Researcher: The target is a thioredoxin-like fold domain-containing protein from Erysipelotrichales: MKLFKKKSCCQCSVDEIKQAEETKNELGIKILGSGCAKCNKLEESVRQAVLEMNIELPIDHITDFAQIASYGIMSTPALVLNGEVVSFGKVLSVDEVKHILEVKL

The starting design is a 93-residue minibinder: GPSLEERFERFLRRQRRYVRRDPVVDRRLRRKEAKVKRQLMKGNALKLFLAMMNILFFLEQEVGDQMPPADKAELEELVSAMYAAIEEIKAAQ

The predicted pose of the binder on its target:
């Protein structure tokens, strides 16, 4: 009567980790953080910088912690460009974001 | 010595005095604690450690500037230990 176990609790968590790893290297800009004031200010800086530079990249604010943890960072907010963590633990100004984008793109 | 879960709970208790100073922060912490409790009841160790790490990041964001240096160091140690625990669970798969 107990021969057909389809999943364990550990297996469900592995599926979530696999999904987080699959989205980790997507093209675009990701802002990592739980939607705090610092995270929102970083997002505002990023959106303004992208607008001023006339860049057409997707911008996503990631609040799912499995996805955030997949980057191995020690603090938020963090900024990810095309899968690379380019800043963490601070809120960048518009000009700082523009400089990073000029160098990395 | 104390388990990683016991270390987390003791650390959280110490930070609550700063959290209680702001009702908005306190309410957000309570919602995150509910998620930890749900993962504990389900017995899902991987999701439990992720939920606990989410609280640690939240505490750093919201009350980190009120933490004495020893607490900031312990926060970093806890985060590192939880990453290590998650890697052990993944390797056991």
């Amino acid at each position: 009567m107990k021969l057909f176990k389809k999943k364990s609790c550990c297996q469900c968590s592995v599926d979530e980790i696999k999904q987080a790893e699959e989205t980790k290297n997507e093209l675009g800009i990701k802002i990592l953080g739980s939607g705090c004031a610092k995270c929102n200010k970083l997002e505002e800086s990023v959106r303004q910088a992208v607008l001023e530079m006339n860049i057409e990249l997707p911008i996503d604010h990631i609040t799912d912690f499995a996805q955030i943890a997949s980057y191995g960072i020690m603090s938020t907010p963090a900024l990810v460009l095309n899968g690379e963590v380019v800043s963490f633990g601070k809120v960048l100004s518009v000009d700082e974001v523009k400089h990073i984008l000029e160098v990395k793109l | 010595g104390p388990s990683l879960e016991e270390r987390f709970e003791r650390f959280l208790r110490r930070q609550r005095r700063y959290v209680r100073r702001d009702p908005v922060v306190d309410r957000r912490l309570r919602r995150k604690e509910a998620k930890v409790k749900r993962q504990l009841m389900k017995g899902n160790a991987l999701k439990l450690f992720l939920a606990m790490m989410n609280i640690l990041f939240f505490l750093e964001q919201e009350v980190g500037d009120q933490m004495p240096p020893a607490d900031k160091a312990e926060l970093e140690e806890l985060v590192s230990a939880m990453y290590a625990a998650i890697e052990e669970i993944k390797a056991a798969q």

How does it sit?

Modeller: All structures and binding outcomes here are computed, not measured. The binder uses its third and fourth helices. On helix 3, L50, M53 and N54 gather around target F65, while F57 lies against target F65 and the target loop from I73 to T76. On helix 4, E76 and V79 meet target M74, and Y83 hydrogen-bonds to the backbone of target I73.

Researcher: True or false: the binder mutations K32→R/L50→E change binding very little.

Modeller: False; predicted binding deteriorates sharply, and the start remains our reference, the best design so far. K32, on helix 2, has no stable target contact, whereas L50 rests on target F65 and A66. The variant cannot be placed reliably, perhaps because a carboxylate suits that nonpolar patch poorly.

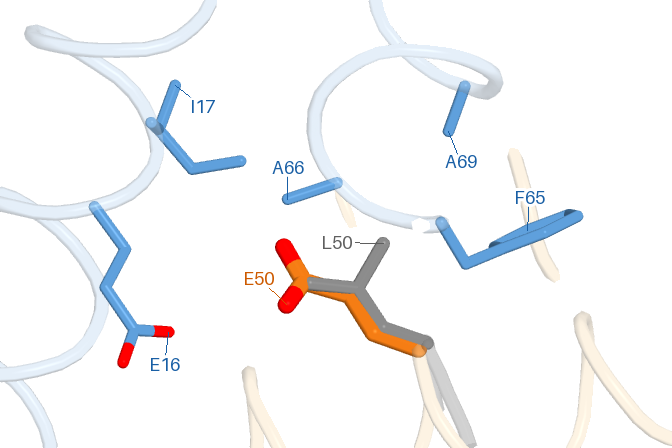
L50→E on the earlier pose, with the old side chain gray, the new one orange, and target E16, I17, F65, A66 and A69 blue. These views use one predicted model apiece and draw its polar contacts as dashes; the text counts only contacts that most of the models share.

Researcher: Estimate whether N54→E improves, impairs or maintains binding.

Modeller: It likely improves it, and E54 enters the reference. Both side chains lie against target F65. Glutamate's extra methylene may fit the ring better, though the contacts show no clear cause.

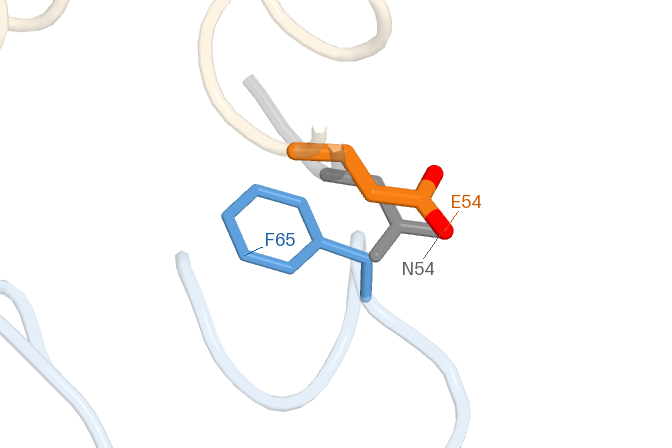
N54→E beside target F65.

Researcher: Would L50→R/D65→E be expected to raise or lower binding?

Modeller: Lower it, most likely, and by a lot. Binder L50 now only grazes target F65, A66 and A69, and binder D65, on helix 3, has no steady partner. No dependable pose emerges. Position 50 may tolerate neither charge, although neither substitution comes alone.

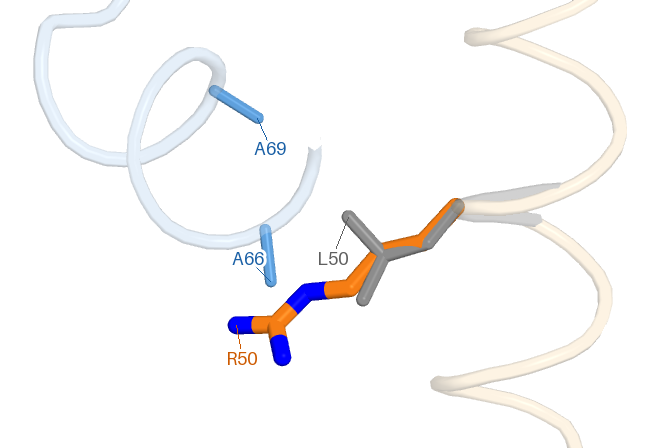
L50→R on the earlier pose, near target A66 and A69.

Researcher: True or false: M53→L/S80→W makes little difference against the reference.

Modeller: False; modelled binding is far weaker. L53 keeps methionine's contact with target F65. On helix 4, S80 only brushes target M74, while W80 presses against it. Added contact need not mean better fit: the bulky indole or the branched leucine could shift how the helices sit.

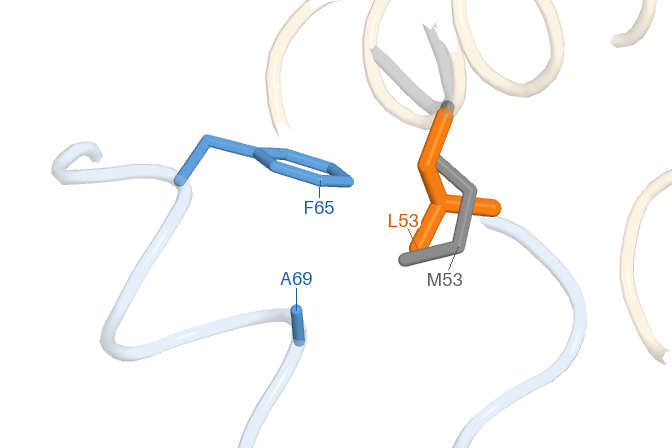
M53→L with target F65 and A69.

Researcher: Does E54→N/D65→R improve, impair or maintain binding?

Modeller: It likely impairs it severely. Binder position 54 still touches target F65, and binder position 65 still has no lasting contact, so the contacts explain little. Restoring asparagine presumably gives back the earlier gain, and the charge reversal may cost more.

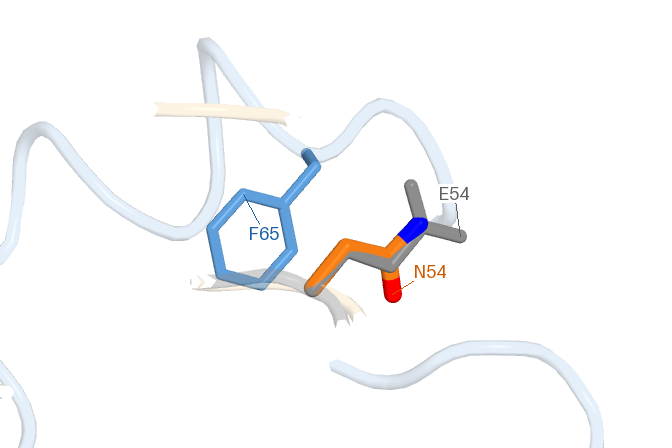
E54→N beside target F65.

Researcher: Would E54→S/F57→V raise or lower binding?

Modeller: The prediction is much lower. In the reference, E54 touches target F65, and F57 spans target F65, I73, M74, S75 and T76. The variant has no trustworthy pose; two smaller side chains probably leave this surface poorly covered.

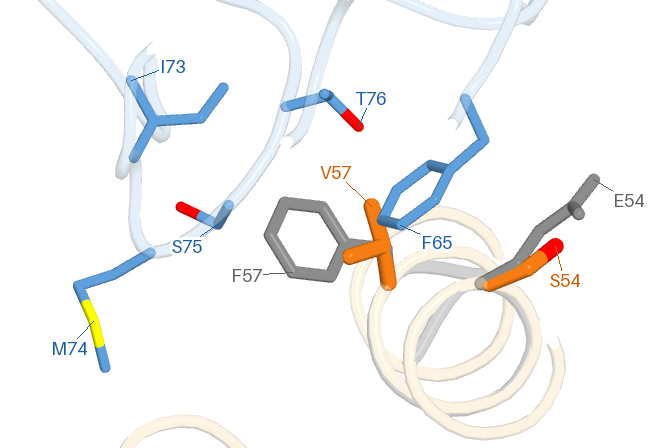
E54→S/F57→V on the earlier pose, with target F65 and I73 to T76.

Researcher: True or false: E54→D changes binding very little.

Modeller: False; computed binding falls steeply. D54 still meets target F65, and binder N44 picks up a contact with target C9. Aspartate keeps the charge but is a methylene shorter, so negative charge alone is not enough. Where the carboxylate sits may matter.

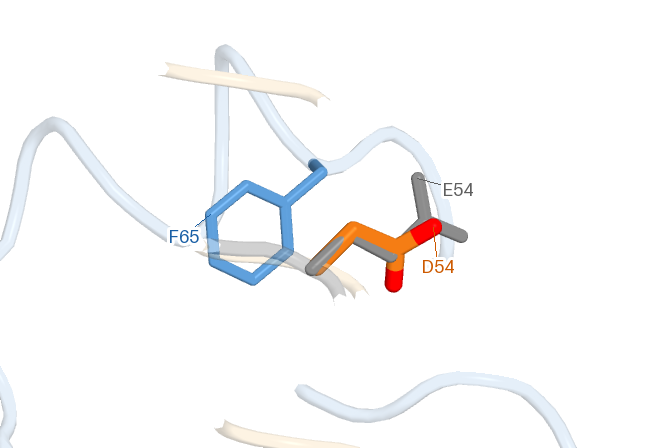
E54→D beside target F65.

Researcher: What is your estimate for E54→A/E76→D?

Modeller: It likely impairs binding. A54 stays against target F65, but the shorter D76 nearly loses target M74, while binder E5 gains a contact with target F4. Either mutation could be responsible. The loss is milder than with D54, which argues against length alone governing position 54.

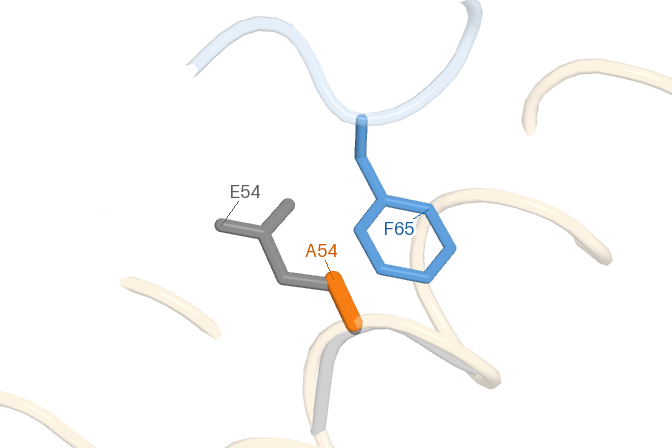
E54→A beside target F65.

Researcher: Relative to the reference, would V79→M/Y83→E raise or lower binding?

Modeller: Most likely lower it greatly. V79 sits against target M74, while Y83 covers target A69, G72 and I73 and bonds to the I73 backbone. The variant's placement is uncertain. Glutamate cannot reproduce tyrosine's ring or donor hydroxyl, and methionine may crowd valine's space.

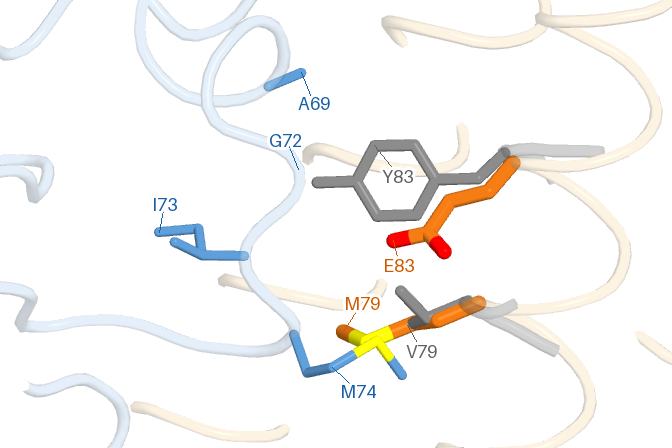
V79→M/Y83→E on the earlier pose, with target A69, G72, I73 and M74.

Researcher: True or false: F57→M/S80→V leaves binding much as it is.

Modeller: False; it is predicted to deteriorate badly. M57 retains target F65, M74 and S75 but loses I73 and T76. V80, like serine, only skims target M74. A flexible chain seems a poor substitute for the broad ring, though this trial doesn't separate the mutations.

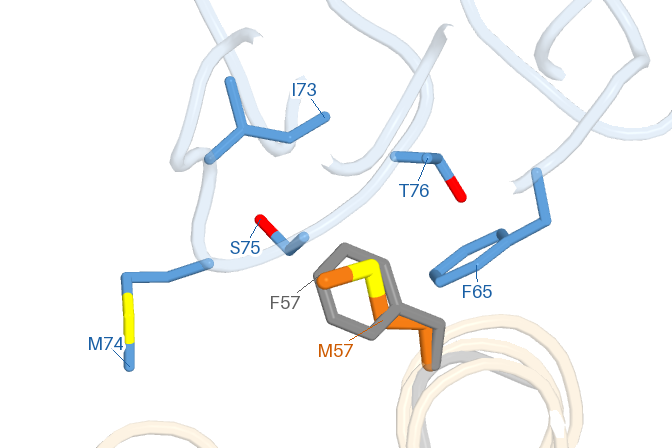
F57→M with target F65 and I73 to T76.

Researcher: Estimate whether E60→D/Q61→E improves, impairs or maintains binding.

Modeller: It likely improves it, and both helix 3 mutations join the reference. Q61 hydrogen-bonds to target S34 and touches target C36. E61 keeps those contacts and adds hydrogen bonds to the target's S34 backbone and T76, and binder R28 also bonds to S34. Position 60 stays peripheral, its light contacts moving from target S75 and T76 to K38 and S75. A carboxylate at 61 plausibly suits these hydroxyl and backbone donors, but the credit belongs to the pair.

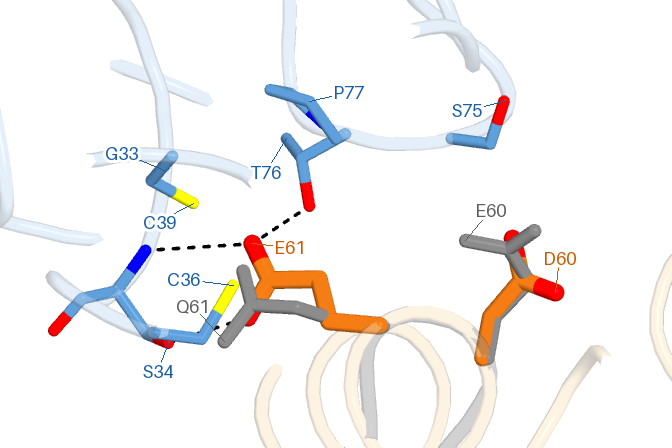
E60→D/Q61→E with target residues including S34, C36, S75 and T76.

Researcher: Would N44→P/F49→L raise or lower binding?

Modeller: Neither; it would likely leave binding about the same, and the reference stands. In a binder loop, N44 grazes target C9 and S13, while P44 settles against C9. Position 49, on helix 3, has no steady target contact with either side chain.

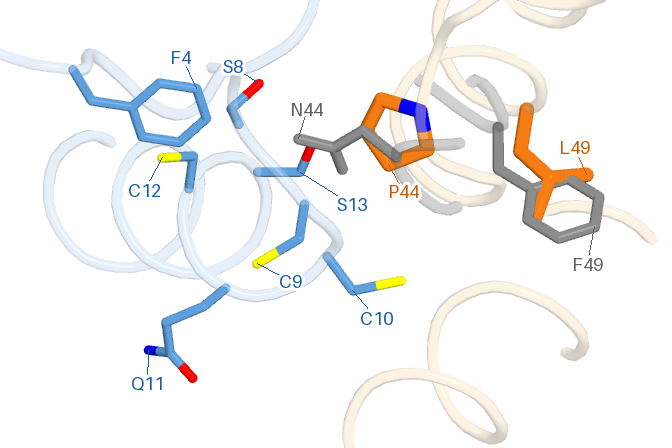
N44→P/F49→L with target F4 and S8 to S13.

Researcher: True or false: F57→V/Y83→K has little effect.

Modeller: False; expected binding drops heavily. Both rings that meet the target loop around I73 are removed, along with the tyrosine hydroxyl, and no reliable pose remains. Small valine and charged, flexible lysine probably cannot supply the same flat surfaces.

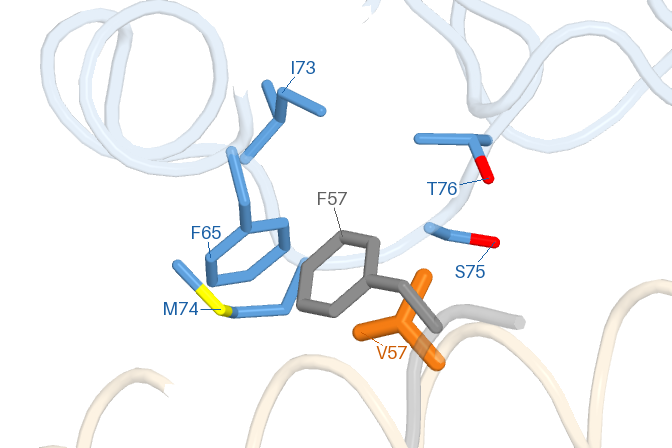
F57→V with target F65 and I73 to T76.

Researcher: Does E5→I/V79→Y improve, impair or maintain binding?

Modeller: It likely impairs it greatly. E5, on helix 1, has no persistent contact, while V79 touches target M74. The variant cannot be positioned with confidence. Tyrosine, like methionine, may be too large at 79, though each comes with a second mutation.

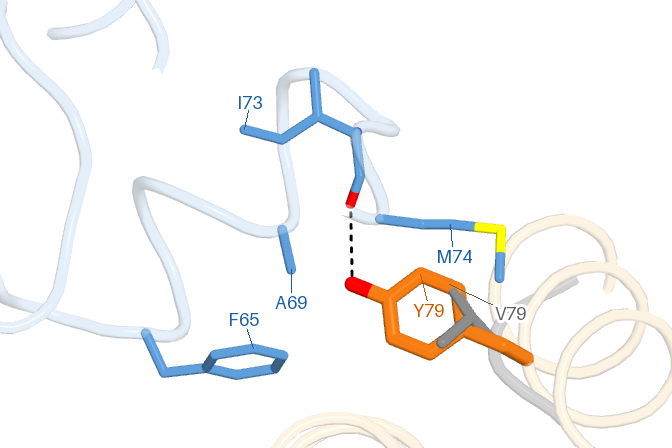
V79→Y with target F65, A69, I73 and M74.

Researcher: Would F49→L/L75→R be expected to raise or lower binding?

Modeller: Raise it, most likely, and both are carried forward. Position 49 still has no regular target partner. Neither does L75, on helix 4, but R75 reaches the backbone of target M74 with a hydrogen bond, a job suited to a long donor side chain. That is the likelier cause, although L75→R never appears alone.

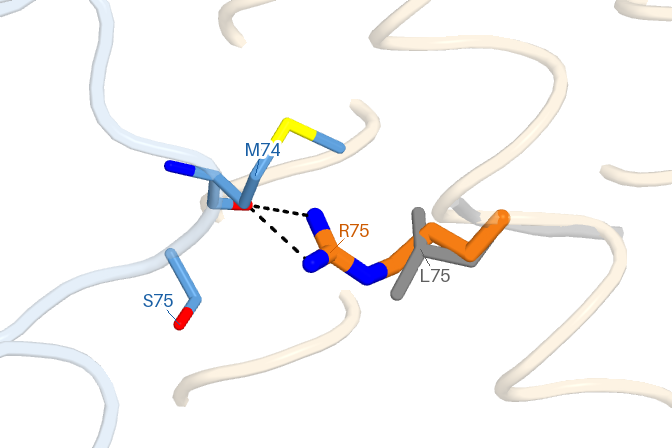
L75→R with target M74 and S75.

Researcher: True or false: R28→W/F57→I changes binding very little.

Modeller: False; predicted binding deteriorates. On helix 2, W28 loses arginine's faint contact with target S34. I57 holds target F65, M74 and S75 but gives up I73 and T76, as methionine does. New contacts from binder K47 to target S13, and from binder F58 to target G33 and S34, apparently don't compensate.

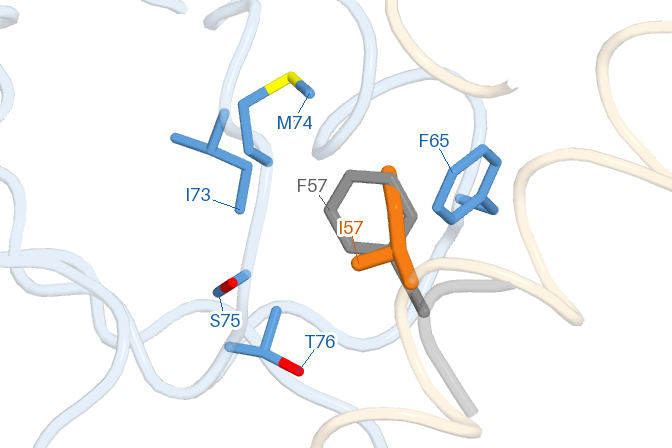
F57→I with target F65 and I73 to T76.

Researcher: Which design ranks highest overall?

Modeller: The one carrying N54→E/E60→D/Q61→E/F49→L/L75→R, predicted to bind far better than the start: GPSLEERFERFLRRQRRYVRRDPVVDRRLRRKEAKVKRQLMKGNALKLLLAMMEILFFLDEEVGDQMPPADKAEREELVSAMYAAIEEIKAAQ

Its interface is modelled with confidence and includes a salt bridge from binder D65 to target K38.

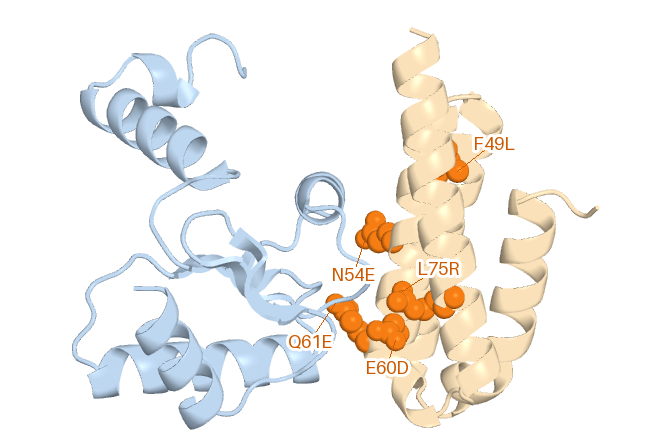
The final complex, with the target pale blue, the binder pale orange and the side chains that differ from the start as orange spheres.

Researcher: So what does this target want from a binder?

Modeller: The predictions favor two aromatic anchors on the binder: F57 across target F65 and the I73 to T76 loop, and Y83 bonded to the target's I73 backbone. Around target F65 they favor nonpolar L50 and M53, with glutamate at 54. Beside target M74 they favor compact V79 and the reach of E76. The preferred designs also add polar links, with the acceptor E61 facing target S34 and T76, and the donor R75 facing the target's M74 backbone.

They argue against charge at binder position 50, aspartate or asparagine at 54, losing the ring at 57 or 83, and extra bulk at 79 or 80. Only position 54 is varied on its own, so the other preferences are inferred from paired mutations.